# Minibinder design against a Herpetosiphon XRE regulator

The target was an XRE family transcriptional regulator from Herpetosiphon, possibly a single domain of it.

Target sequence: MQHAFAVVLKDLRVSLGISQEELGFKANYHRTYISQLERGLKIPTLTTVFELAHVLKITPAEFIERVQQAFEKALSEEWTR

Starting binder: SDEDEEPLGSPDEAAVIYSLATRAWDAYMRGDDDEFLRLARKLDRRPENALAYFVEVVSRKRRAQ

A model of the two together, with the target as the first chain:
């Protein structure tokens, strides 16, 4: 799960062209925390997901949907090996 | 690693978490921000699993349509 979130978070941030430091500043989180999330080392709280979604210009529903899809894709790839 | 493979066969705590996540999703979908935050904070007291359970609840609800 945290790896699925990490993939989606990084993709959204890179797509906006902002750094981890800029994302952290806008969402009121330390850059180290953003880095940990993007490396799959931390599972975000639901509150964190909601706050990040606003900064990343995506609704929380769409953010969660992308994480769900990435998680299901990772499960599918494990089975197709 | 088995960290993400325990939602089935988990003890009664998993059932409580799924109930909270279901209610939080319902509050979110109707735009009830106060109720969503109230329930999300309860889920967030569970270390490291709230997002995983929330995503699974959403996935199950969508498959049931």
């Amino acid at each position: 799960m945290q790896h699925a979130f990490a993939v989606v978070l990084k993709d959204l941030r890179v797509s906006l062209g902002i750094s981890q430091e800029e994302l952290g500043f806008k969402a009121n989180y330390h850059r180290t925390y953003i880095s940990q999330l993007e490396r799959g080392l931390k599972i975000p709280t639901l509150t964190t997901v909601f706050e990040l979604a606003h900064v990343l210009k995506i609704t929380p529903a769409e953010f969660i949907e992308r994480v769900q899809q990435a998680f299901e894709k990772a499960l599918s790839e494990e089975w197709t090996r | 690693s088995d960290e993400d493979e325990e939602p089935l066969g988990s003890p009664d705590e998993a059932a409580v978490i799924y109930s909270l996540a279901t209610r939080a999703w319902d509050a979110y979908m109707r735009g009830d921000d106060d109720e969503f935050l109230r329930l999300a904070r309860k889920l967030d007291r569970r270390p490291e699993n709230a997002l995983a359970y929330f995503v699974e609840v959403v996935s199950r609800k969508r498959r049931a349509q």

All structures, and all verdicts on whether an edit helped, hurt or left binding alone, were computed rather than measured.

## Round 1: E6->P + S59->V

The starting binder, the first template for editing, could not be placed reliably on the target, so neither loop residue E6 nor S59 in helix 3 had known contacts. With the edits, the modelled interaction got stronger, and this design became the template. V59 lay against target Q68 while P6 had no lasting partner, which suggests, without proving, that the valine mattered more.

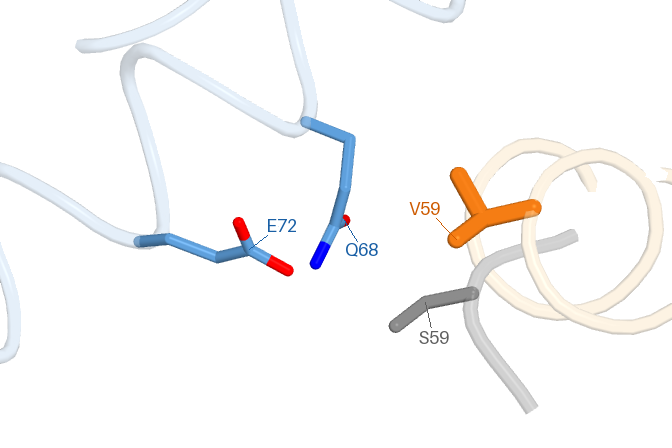
S59->V near target Q68 and E72, with the old side chain gray, the new one orange and target residues blue. In every panel, a dashed line is a polar contact in that particular model; some don't hold up in repeat predictions, and the text doesn't count them.

## Round 2: D12->E

Binder D12 sat in a loop without consistent target contact. Predicted affinity was essentially unchanged, and the template was kept. The longer E12 carried the same charge and also found no partner.

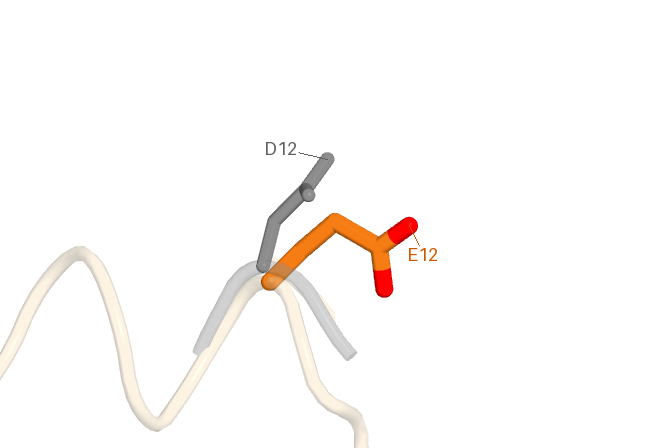
D12->E, with no target residue close enough to draw.

## Round 3: Y28->F + L51->K

Y28 in binder helix 1 rested on target F50 and P60, and L51 in helix 3 on target M1 and P44. The modelled interaction became far weaker, and the pair was dropped. No reliable complex emerged. A charged lysine in a nonpolar patch seems the likelier cause, although the lost tyrosine hydroxyl may have contributed.

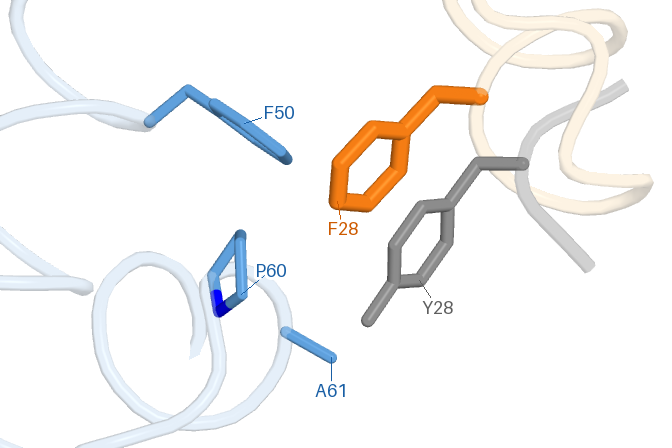
Y28->F beside target F50, P60 and A61.

## Round 4: L43->K + P47->L

Binder L43, in helix 2, contacted target L46, while loop residue P47 grazed target I43 and T45. These edits were expected to reduce affinity sharply and were discarded. The binder lost its defined position, perhaps because lysine is a poor partner for leucine or because removing proline loosened the loop.

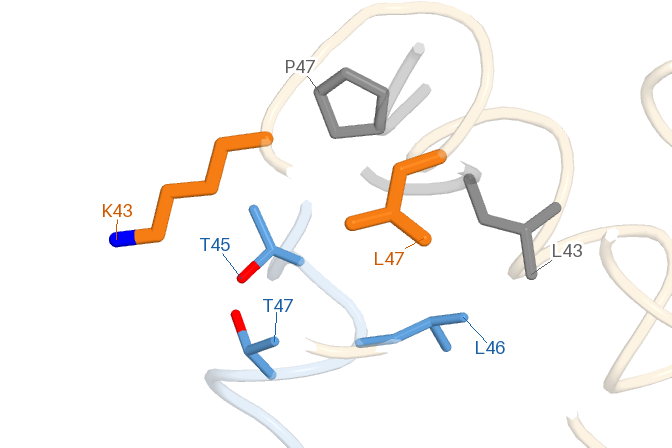
L43->K + P47->L laid onto the earlier pose, with target T45, L46 and T47.

## Round 5: A50->G + L51->S

In binder helix 3, A50 touched target L46, and L51 met target M1 and P44. Predicted binding fell steeply, so the template stood. The variant could not be placed with confidence. Both edits removed nonpolar surface, and glycine may also have destabilized the helix.

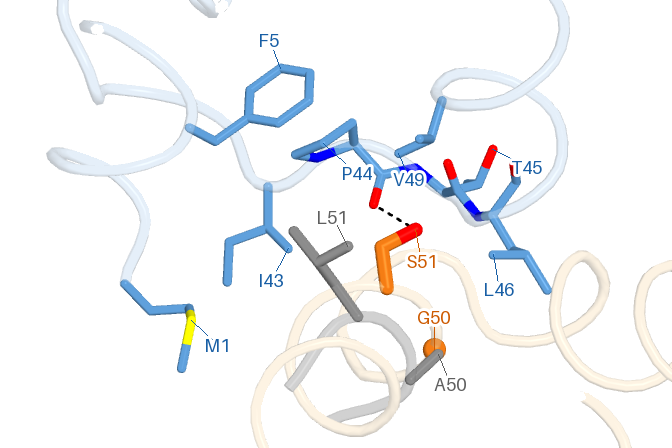
A50->G + L51->S facing target residues including M1, P44 and L46.

## Round 6: D44->I + E48->M

D44 in binder helix 2 lay against target T45 and L46 and hydrogen-bonded to the backbone of target L46 and T47, as well as the T47 side chain. Binder loop residue E48 only brushed target I43. The modelled interaction got much weaker, and neither edit was kept. No dependable arrangement was found. An isoleucine side chain cannot form aspartate's hydrogen bonds, a plausible cause that was never tested alone.

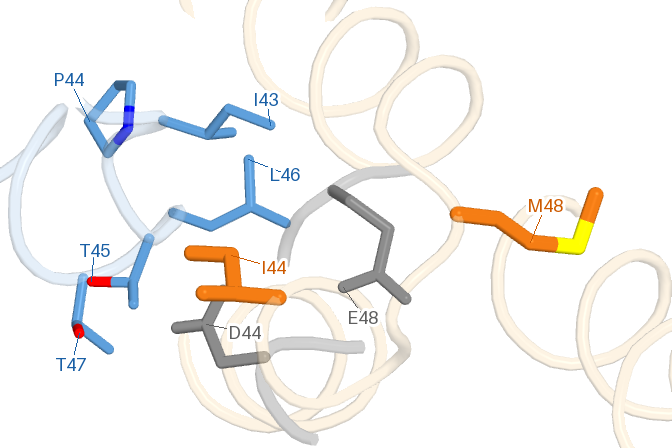
D44->I + E48->M laid onto the earlier pose, along target I43 to T47.

## Round 7: A40->I + L51->F

A40 in binder helix 2 scarcely reached target L46, and binder L51 covered target M1 and P44. The pair was expected to enhance affinity greatly and entered the template. I40 now sat firmly against target L46, while F51 kept leucine's partners and added target F5, V49 and V67. The larger side chains probably filled hydrophobic space that had been left open.

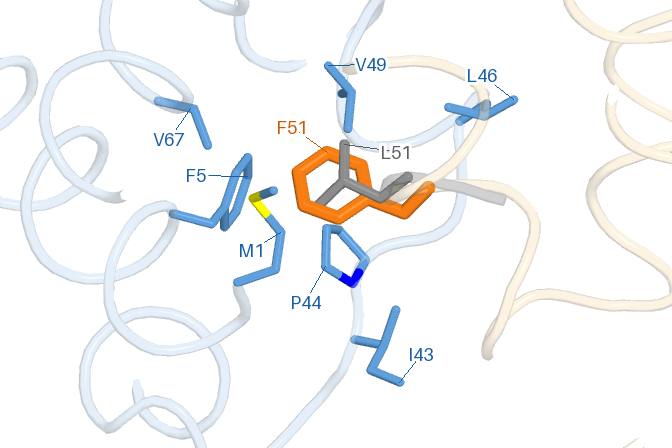
L51->F among target residues including M1, F5, P44, V49 and V67.

## Round 8: R62->L

R62 in binder helix 3 leaned on target A61. The edit strengthened the modelled interaction and was carried forward. L62 met the same alanine, whose methyl group may suit leucine better than a charged residue. The gain came even though binder F51 lost target V67 and binder V55 lost target Q68.

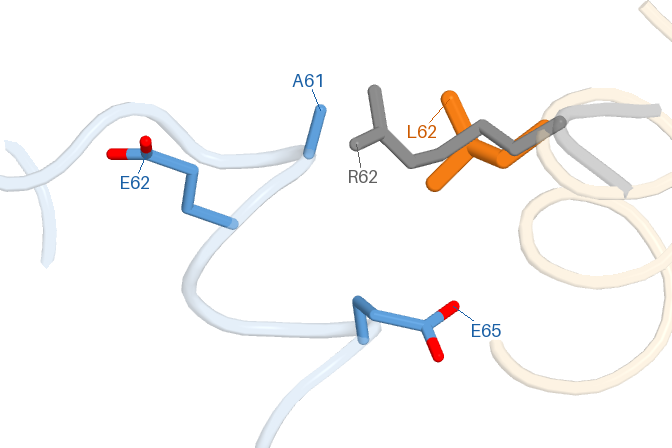
R62->L near target A61, E62 and E65.

## Round 9: V55->S + V58->A

Both valines, in binder helix 3, contacted target I64, and V55 also met target M1. A large predicted loss of affinity ruled the edits out. The smaller residues only skimmed those partners, suggesting that the patch needed more nonpolar bulk. Elsewhere, binder A50 gained target L46 and binder W25 lost target F50.

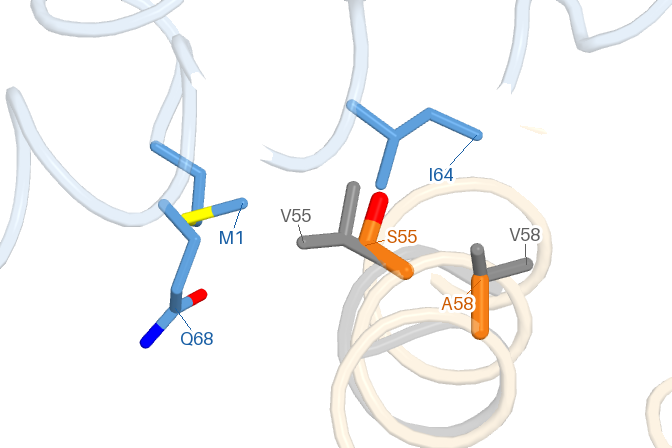
V55->S + V58->A opposite target M1, I64 and Q68.

## Round 10: W25->V + V59->R

W25 in binder helix 1 spanned target F50, P60 and A61, and binder V59 touched target Q68. The modelled interaction was far weaker, leaving the template unchanged. Without a trustworthy complex, the cause stayed uncertain: valine may have been too small to replace tryptophan, or arginine may have disturbed packing at target Q68.

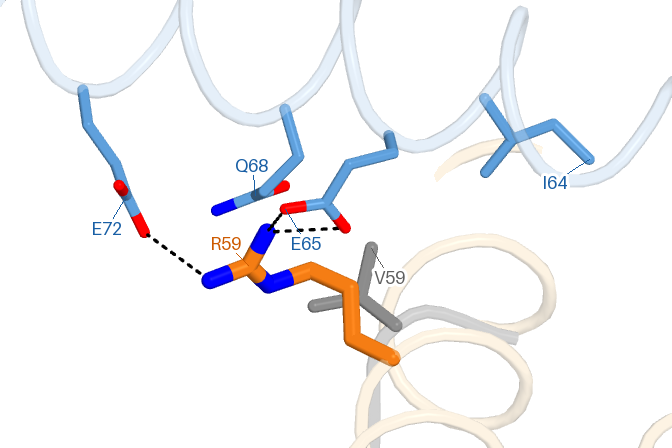
V59->R with target I64, E65, Q68 and E72.

## Round 11: F54->T + V55->W

In binder helix 3, F54 bridged target L46, F50 and I64, and V55 met target M1 and I64. This combination was expected to reduce affinity greatly and was rejected. T54 retained only target L46. W55 added target V67 and a hydrogen bond to target Q68, while among other shifts binder F51 lost target F5. Losing the central ring probably outweighed the gains, though tryptophan may also have crowded its neighbors.

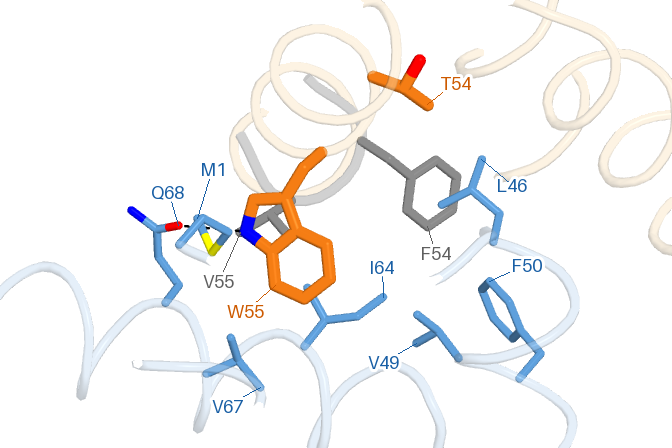
F54->T + V55->W with target residues including L46, F50, I64 and Q68.

## Round 12: S10->G + F36->L

Binder loop residue S10 had no stable partner, and F36 in helix 2 lay against target F50. The modelled interaction got stronger, making this the new template. G10 stayed uninvolved and L36 kept target F50, while binder I40 gained target F50 and binder N49 gained target I43. The smaller leucine may have let helix 2 settle closer, but the edits were not separated.

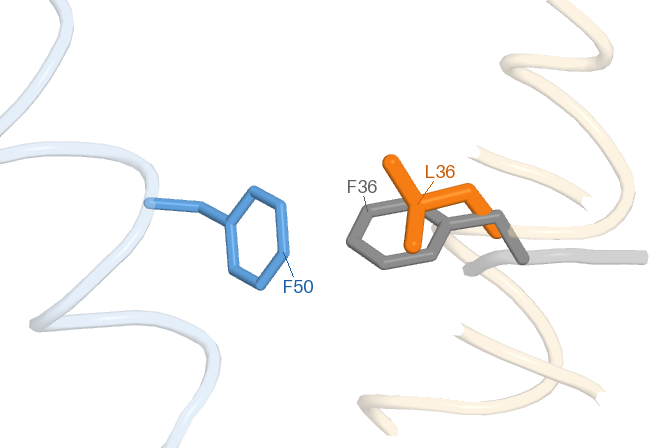
F36->L beside target F50.

## Round 13: E13->K + P47->E

In this template, neither E13 in binder helix 1 nor loop residue P47 consistently touched the target. Predicted binding weakened, and the edits were set aside. Neither new residue found a partner, but contacts shifted elsewhere: binder W25 lost target P60, and binder F51 traded target I43 for V67. The effect was presumably indirect.

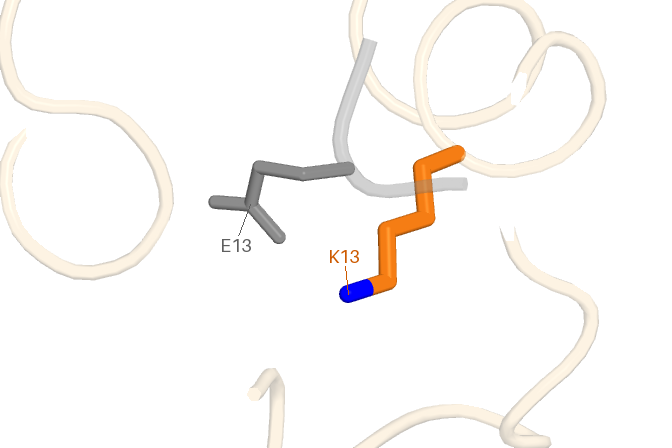
E13->K, with no target residue near enough to show.

## Round 14: F51->L

Binder F51 was nestled among target M1, F5, I43, P44 and V49. Restoring leucine made the modelled interaction much weaker, so phenylalanine stayed. L51 reached only target M1 and P44. This single edit showed the ring's importance and suggested that it supplied much of the gain in round 7.

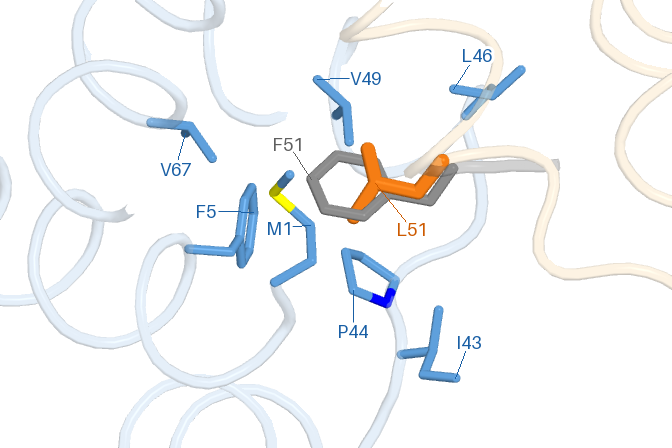
F51->L among target residues including M1, F5, I43, P44 and V49.

## Round 15: V16->L + L37->N

V16 in binder helix 1 and L37 in helix 2 both lacked persistent target contacts. The edits were expected to reduce affinity and were not adopted. Neither replacement engaged the target, and binder N49 lost target I43. The contacts explained little, though the binder's own packing may have suffered.

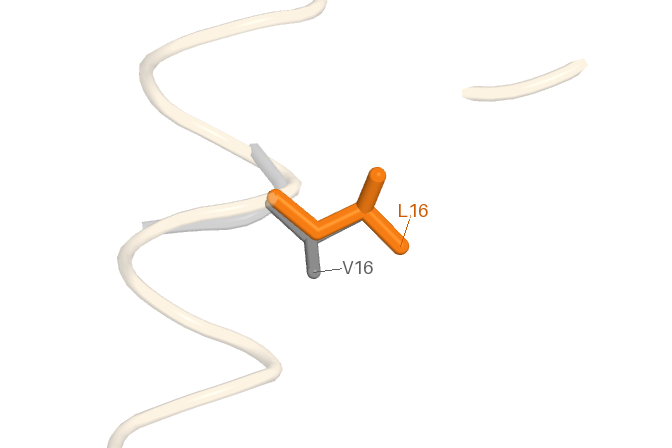
V16->L, with no target residue within drawing range.

## Round 16: P47->E

Binder P47, still without a regular target partner, was changed alone. The modelled interaction got weaker, and the template was retained. E47 made no lasting contact, yet the shifts of round 13 recurred and binder L62 lost target A61. This edit could therefore account for that earlier loss, possibly because proline held the loop before helix 3 in shape.

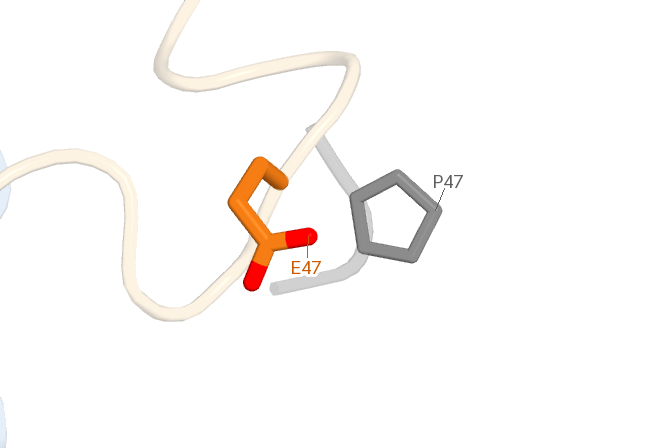
P47->E, with the old binder laid onto the new pose and no target residue close enough to draw.

## The resulting design

The best design came from round 12 and carried E6->P + S10->G + F36->L + A40->I + L51->F + S59->V + R62->L. Its interface was confidently modelled, with far stronger predicted binding than the start.

Final sequence: SDEDEPPLGGPDEAAVIYSLATRAWDAYMRGDDDELLRLIRKLDRRPENAFAYFVEVVVRKLRAQ

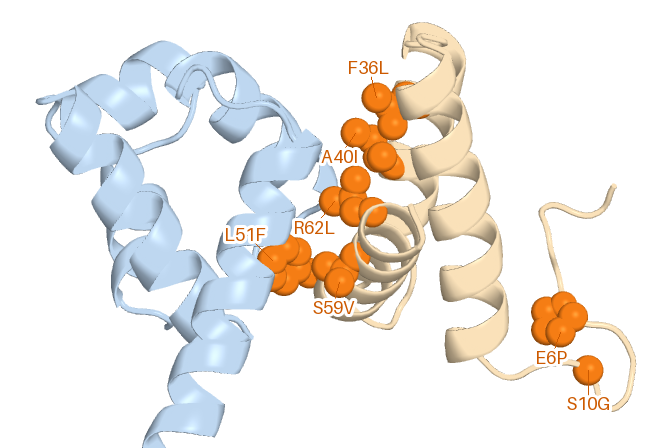
The whole final complex, with the target pale blue, the binder pale orange and side chains that differ from the start as orange spheres.

## What the predictions favored

The predictions favored a broad nonpolar binder face. The clearest preference was for phenylalanine at binder position 51, against target M1, F5, I43, P44 and V49. Binder F54, I40, L43 and L36 covered the patch around target L46 and F50, and binder V55 and V58 covered target I64. Aromatic binder residues W25 and Y28 met target P60, binder V59 met target Q68, and leucine was preferred over arginine at binder position 62. Polar contacts came from binder D44, hydrogen-bonded to target L46 and T47, and from the untested binder R63, which formed salt bridges with target E65 and E72.

The results, mostly from paired edits, argued against putting lysine into the nonpolar face, shrinking binder positions 25, 51, 54, 55 or 58, or removing the D44 carboxylate. They also favored keeping proline at binder position 47, even without a lasting target contact.